Antibody Fv swaps against dihydrolipoamide acyltransferase

The target is a dihydrolipoamide acyltransferase from Pseudomonadota, possibly a single domain of the enzyme.

Target sequence: MTQLLEIRLPSMPECWESCGACGDEEVLVAEILISPGDQVQFDDPLITLETDKTTLDIPSPYSGVVVDLHIAVGDPIGEGDLILRLRRG

Starting Fv: VH: EVQLVQSGAEVKKPGASVKVSCKASGYEFTIDTIHWVRQAPGQGLEWIGGIFLYFGKAKYRQKFQGRVTMTADTSTSTVYMELSSLRSEDTAVYYCARDPLGFVRPPDQPNDTVWGQGTLVTVSS VL: DVQVTQSPSSLSASVGDRVTITCRSSQSFKSKTYSNFFSWYLHKPGKAPQLLIYEVSRRASGVPDRFSGSGSGTDFTLTISSLQPEDFATYYCMQDRSGIYTFGQGTKVEIK

In silico complex, binder last:
Amino acid sequence: MTQLLEIRLPSMPECWESCGACGDEEVLVAEILISPGDQVQFDDPLITLETDKTTLDIPSPYSGVVVDLHIAVGDPIGEGDLILRLRRG
Amino acid sequence: EVQLVQSGAEVKKPGASVKVSCKASGYEFTIDTIHWVRQAPGQGLEWIGGIFLYFGKAKYRQKFQGRVTMTADTSTSTVYMELSSLRSEDTAVYYCARDPLGFVRPPDQPNDTVWGQGTLVTVSS
Amino acid sequence: DVQVTQSPSSLSASVGDRVTITCRSSQSFKSKTYSNFFSWYLHKPGKAPQLLIYEVSRRASGVPDRFSGSGSGTDFTLTISSLQPEDFATYYCMQDRSGIYTFGQGTKVEIK
Repeated sequence: MTQLLEIRLPSMPECWESCGACGDEEVLVAEILISPGDQVQFDDPLITLETDKTTLDIPSPYSGVVVDLHIAVGDPIGEGDLILRLRRG
Repeated sequence: EVQLVQSGAEVKKPGASVKVSCKASGYEFTIDTIHWVRQAPGQGLEWIGGIFLYFGKAKYRQKFQGRVTMTADTSTSTVYMELSSLRSEDTAVYYCARDPLGFVRPPDQPNDTVWGQGTLVTVSS
Repeated sequence: DVQVTQSPSSLSASVGDRVTITCRSSQSFKSKTYSNFFSWYLHKPGKAPQLLIYEVSRRASGVPDRFSGSGSGTDFTLTISSLQPEDFATYYCMQDRSGIYTFGQGTKVEIK
């Protein structure tokens, strides 16, 4: 019934188009907007990332309860890295 | 079961456009990435581009930039690839494929790519 | 621009042979920002490509143990330890750099 999902950092095509050096520079976790135990809805912002050109919000792809976090503010993060686990519901 | 079902074969004249559809089923469509790959007769596989549905953005191989547009209709779980200014060298089988390493992943599912059945586009003078 | 060079372009082999196919990428990836995955596909006429190996060395679901992948940096290898009749096909490597696919030219494996 309740599915446990791994929420990972997706590909960021906007970084590729706006910054030729984004591929060689770290993207950092700027803000974590949720905590374990929180109920989130589809499209609620989960975290904010900082690049050398902009900030990006990463919204939730599902409604559910945050189980745990696998990142911290200030962490470097790349595509495919585990952000959090979500129990769908 | 995850499936991608493509529209049927097309015959076009040079200079025309073609729009191929790829309908997804069996998974959460709105957060996925769908790629388009073609194979011309006697040639290898060639990536055309991909649509990143979560961001609503498409990225194209430079060779196709300006001639290709990829779009999606989330209400019908369908992506489209439109290729314009067709030439005889655009004759190929066109495939859509689901990115197995998407944004959201159940930890106990295999990371398998799912491909559409292919759509033959013939451009004849 | 990433280039992926695959060799050989074709080979003839008998059932039971060990077959090795190699790919070289023009770029090695070290950035945490970009994903960098390497895959191998089998392709037969009239069928969609079939994933064999993903993430360099992981076998896709239902792929027999005779298929193995290895490599690091810029050099990647697909090995078929004992070729079977159903393995005569064209094989492609593919580098996935943050959702941008680059295929090798392909290797046609033919029966001797």

The site combines a target strand around E6, I7 and R8, a largely nonpolar surface including P10, P13, P59, P61 and Y62, and an acidic loop residue, E79. Binder residues carry the label VH or VL, and numbering is sequential along each chain. Every structure and binding change here comes from a computer prediction, and none is measured. Each candidate is built on and compared with the best design so far, called the reference.

The first candidate is VH Y54I + VH R105Q. The tyrosine rests on target P59, while the arginine lies against target R8 and shares a backbone hydrogen bond with E6. Predicted binding is weaker. The complex has no reliable pose, so new contacts cannot explain the drop.

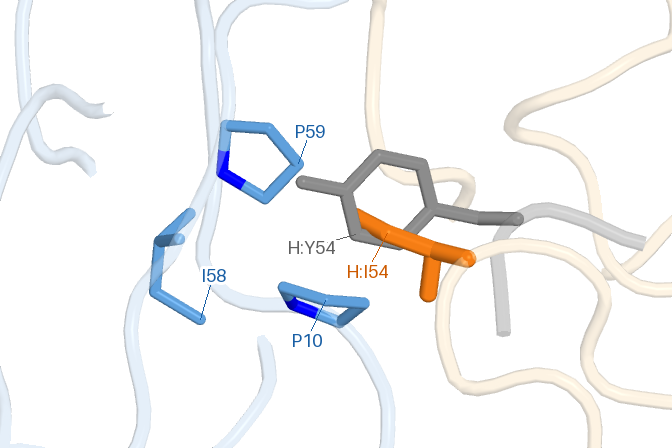
VH Y54I near target P10, I58 and P59, with the old side chain gray, the new one orange and the target residues blue. The close-ups each come from a single predicted structure, whose polar contacts are dashed; some don't hold up in repeat predictions, and the text doesn't count them.

VH Y54F + VH F55N changes neighboring CDR-H2 rings, the first touching target P59 and the second P10 and P13. The pair is expected to hurt. Its placement is uncertain, though losing a ring that covers prolines is a plausible cost.

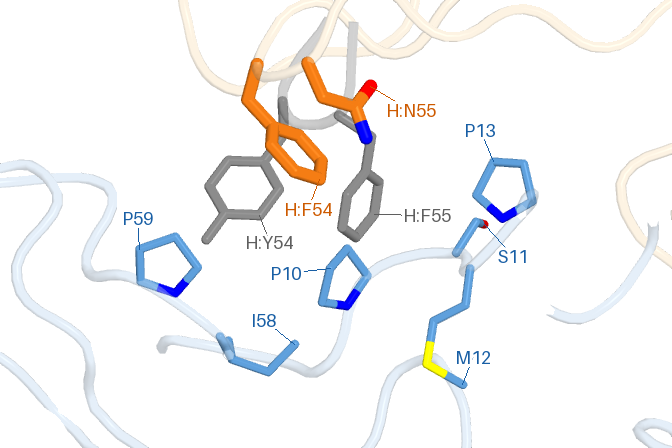
VH Y54F + VH F55N overlaid on the reference pose, near target P10, P13 and P59.

In VH V104H + VL T33H, the valine sits among target L5, I7, P61 and Y62, and the threonine only grazes I77 and G78. These swaps are predicted to be damaging. No dependable pose emerges, but histidine may be too large and polar for the valine's niche.

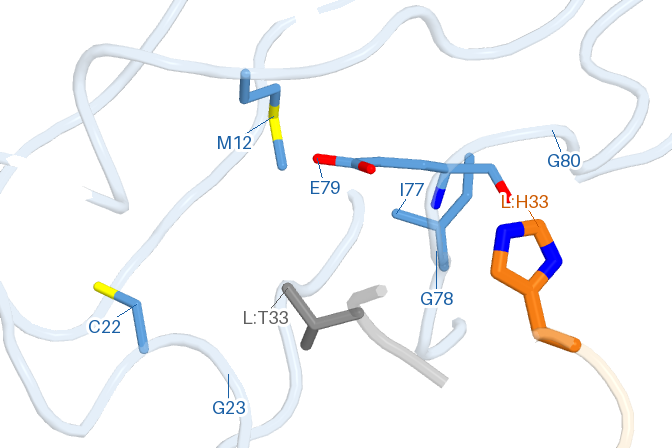
VL T33H overlaid on the reference pose, near target I77, G78 and E79.

VH F55E + VL K32Y replaces the ring on target P10 and P13, along with a lysine that just reaches P76. Binding is predicted to weaken. The geometry is unresolved, although a carboxylate would probably cover prolines poorly.

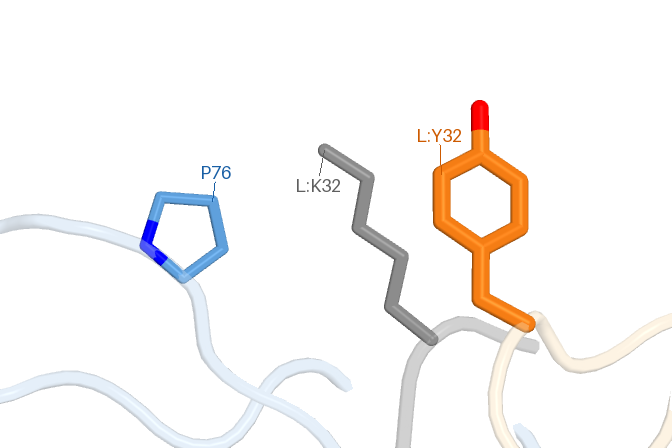
VL K32Y overlaid on the reference pose, beside target P76.

VH Y54H + VH R105Y returns to the tyrosine on target P59 and the arginine along E6 and R8. The combination is expected to hurt. Without a trustworthy pose, the cause stays open.

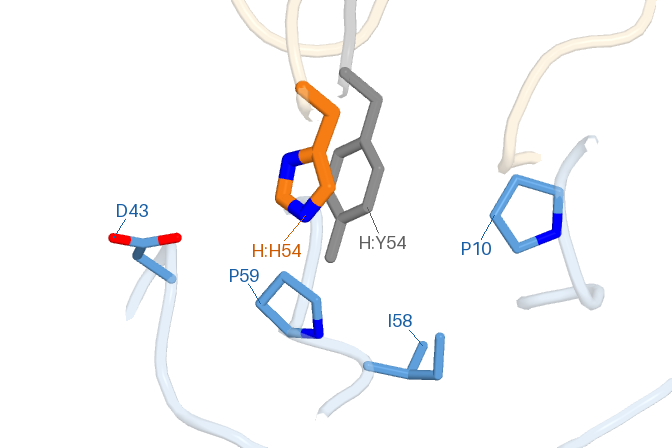
VH Y54H near target P10, D43, I58 and P59.

VH E28K + VL S98T alters a glutamate that touches target Y62 and forms a salt bridge with R88, and a serine that hydrogen-bonds to E79. Predicted binding falls. The new arrangement is uncertain, but lysine facing target R88 could turn attraction into repulsion.

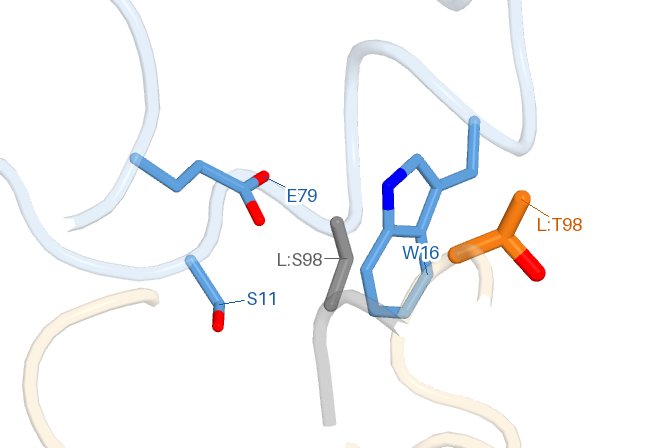
VL S98T overlaid on the reference pose, near target S11, W16 and E79.

Next is VH I31W + VH F103Q. The isoleucine touches target P61 and Y62. The phenylalanine covers target I7, P10, I58 and P61, with its backbone bonded to that of R8. The candidate is predicted to bind more weakly, leaving the starting Fv as the reference. With no credible pose, crowding by tryptophan and lost nonpolar contact at glutamine are only possibilities.

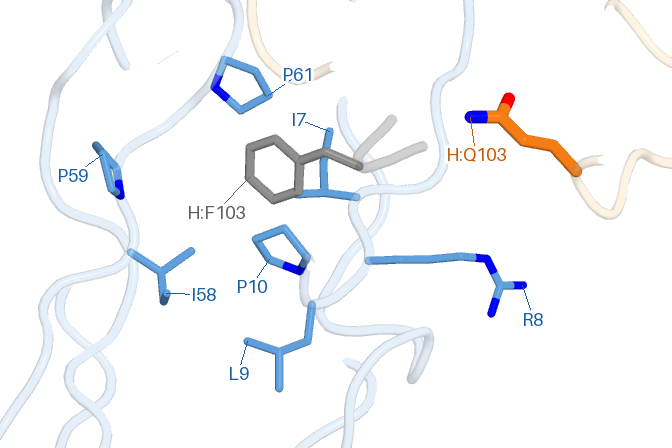
VH F103Q overlaid on the reference pose, among target I7, P10, I58 and P61.

VH F103W + VL S98N changes that same CDR-H3 phenylalanine and the serine bonded to target E79. Predicted binding is much stronger, and this becomes the reference. Tryptophan keeps the backbone bond to target R8 and lies against P10, P59 and P61, while asparagine bonds to E79 through its own backbone. The broad indole likely suits the proline-rich surface, but neither swap is tested alone.

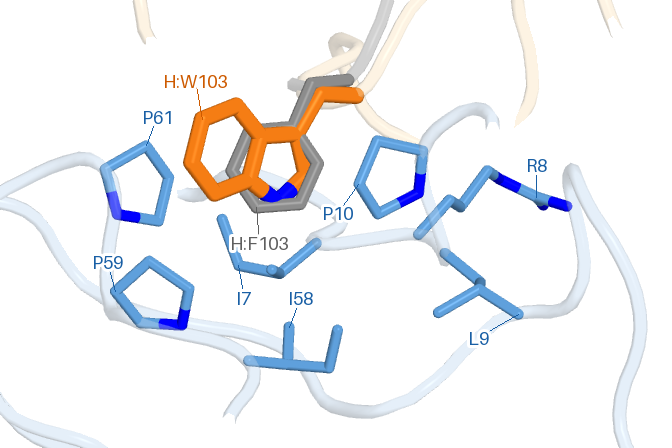
VH F103W among target R8, P10, P59 and P61.

VL K32Y + VL S35I changes two CDR-L1 residues that lack consistent target contact in this reference. The pair is predicted to be severely damaging. Tyrosine bonds to the target E25 backbone and touches E26, P76, I77 and G78, and isoleucine meets G80. Elsewhere, VL N98 gains a backbone bond to target W16, while VH D108 loses both its backbone bond to E6 and its like-charge proximity to it. The added contacts may come at the price of displacing CDR-H3.

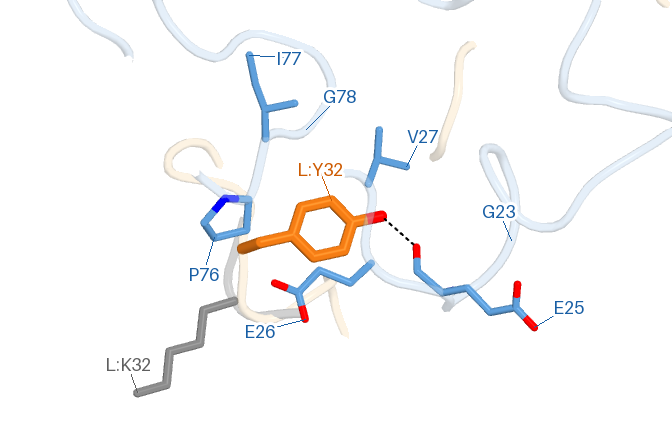
VL K32Y near target E25, E26 and P76, with the old binder overlaid on the new pose.

In VH P107Y + VL F29R, the proline rests on target L4 and the phenylalanine has no lasting contact. Predicted binding is weaker. Tyrosine keeps the target L4 contact, adds a backbone bond to it and reaches R85, while arginine makes no stable contact. These contacts do not explain the loss; altered loop shape is one possibility.

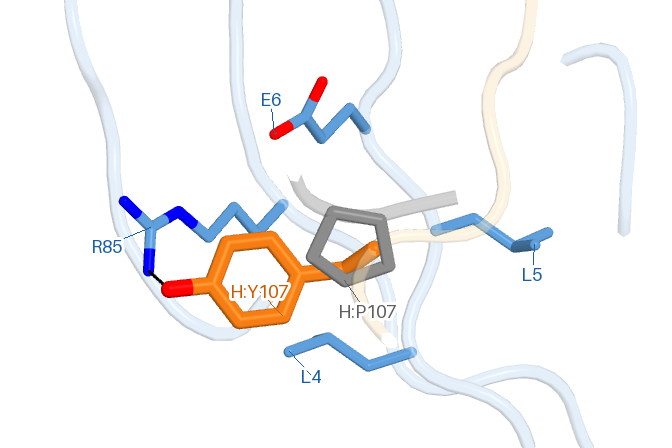
VH P107Y beside target L4, L5, E6 and R85.

VH F52R + VH F55Y replaces rings that now touch target S11 and P10, respectively. The swaps are expected to hurt. Arginine stays on target S11 and bonds to its backbone, and tyrosine contacts P13 instead of P10. A new hydrogen bond may not repay the cost of putting a flexible, charged chain where a ring was.

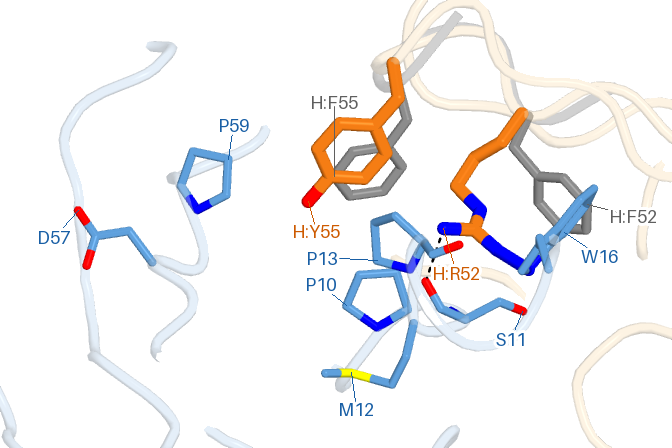
VH F52R + VH F55Y near target P10, S11, P13 and W16.

VL K32Y + VL D96K changes the unengaged lysine and a CDR-L3 aspartate close to the similarly charged target E79. The pair is predicted to be advantageous, and both swaps join the reference. Tyrosine bonds to the target E25 backbone and touches E26 and P76, while the new lysine forms a salt bridge with E79. Since VL K32Y also appears in two losing candidates, turning repulsion into attraction is a likely contributor, though its share is not isolated.

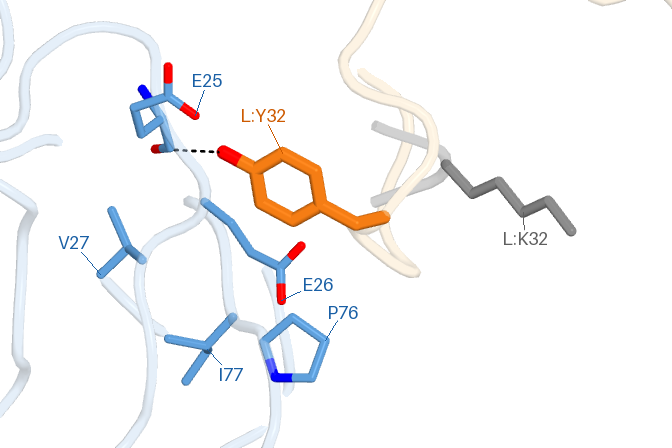
VL K32Y beside target E25, E26 and P76.

In VH F55Y + VL T33Y, the phenylalanine now covers target P10, M12 and P13, and the threonine meets G78. The swaps are predicted to be tolerated, with binding about unchanged, and are not kept. The VH tyrosine retains target M12 and P13, and the VL tyrosine stays on G78. Nearby, VL Y32 loses its bond to target E25. The larger side chains seem to find nothing extra to grip.

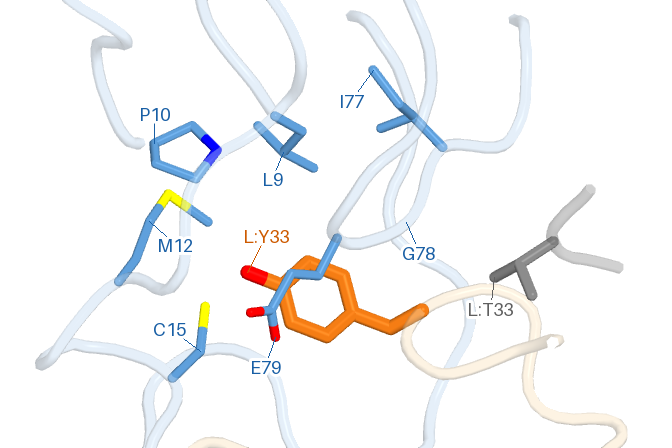
VL T33Y near target I77, G78 and E79, with the old binder overlaid on the new pose.

VH V104Y + VL Y32F enlarges the valine among target L5, I7, P61 and Y62, and removes the hydroxyl from the tyrosine at E25, E26 and P76. Predicted binding is far weaker. The new tyrosine bonds to target Y62 but loses I7, and phenylalanine retains only P76. VH D108 also loses its bond to target E6, despite new contacts from VH R105 and VH P107 to E6 and from VH Y54 to D43. Extra bulk probably shifts CDR-H3, and the missing E25 bond may add to the cost.

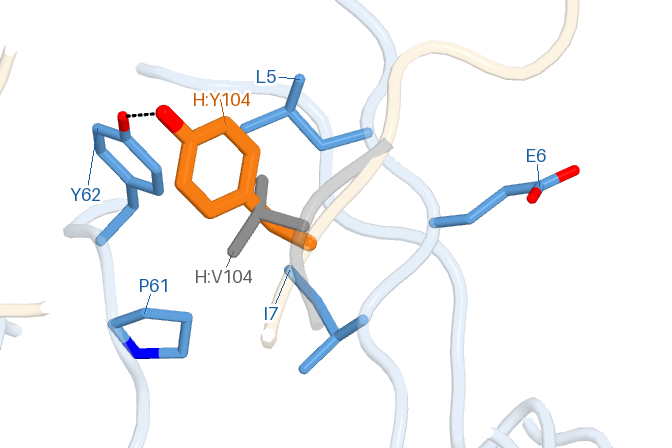
VH V104Y among target L5, I7, P61 and Y62.

VH E28D + VH F55Y shortens the acid engaging target Y62 and R88 and adds a hydroxyl to the ring on P10, M12 and P13. Predicted binding is about the same, so the reference stands. Aspartate preserves the hydrogen bond to target Y62 and the salt bridge with R88, while tyrosine touches only P13. Keeping the charge and the ring appears sufficient.

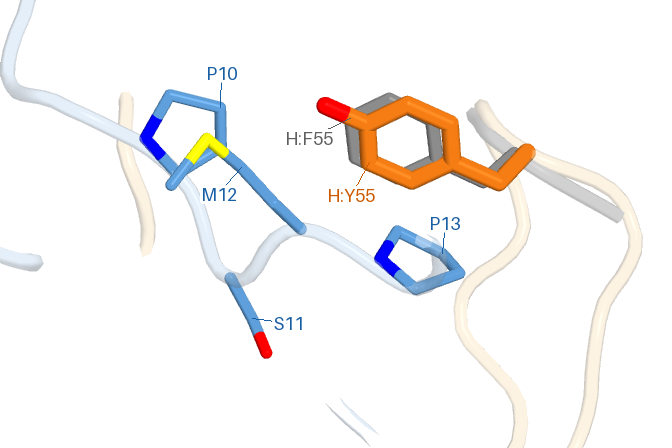
VH F55Y beside target P10, S11, M12 and P13.

The best design is VH F103W + VL K32Y + VL D96K + VL S98N. Its predicted binding is much stronger than that of the start, and its interface is modelled with confidence.

Final Fv: VH: EVQLVQSGAEVKKPGASVKVSCKASGYEFTIDTIHWVRQAPGQGLEWIGGIFLYFGKAKYRQKFQGRVTMTADTSTSTVYMELSSLRSEDTAVYYCARDPLGWVRPPDQPNDTVWGQGTLVTVSS VL: DVQVTQSPSSLSASVGDRVTITCRSSQSFKSYTYSNFFSWYLHKPGKAPQLLIYEVSRRASGVPDRFSGSGSGTDFTLTISSLQPEDFATYYCMQKRNGIYTFGQGTKVEIK

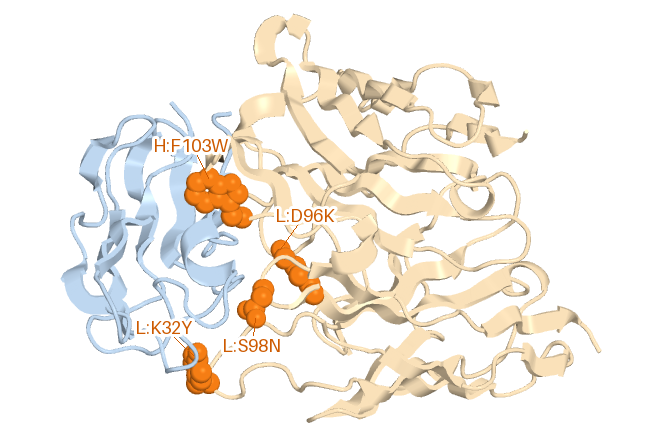
The final complex, with the target pale blue, the binder pale orange and side chains that differ from the start as orange spheres.

The predictions favor a CDR-H3 whose backbone pairs with target E6 and R8, with a broad aromatic at VH 103 against the prolines and a compact nonpolar residue at VH 104. They favor keeping the rings at VH 52, 54 and 55, with phenylalanine or tyrosine at the last, and an acid at VH 28 facing target R88. In VL, the preferred combination has lysine at 96 opposite target E79, tyrosine at 32 reaching target E25, and asparagine at 98, whose own contribution is unclear. It also keeps VL S35, which hydrogen-bonds to target G80 and D81 in the final model. Because all swaps come in pairs, the cautions are inferences: avoid bulk at VH 104 or VL 35, charged or small polar replacements for the CDR-H2 rings, and trading VH R105 or VH P107 away, even where a substitute adds contacts.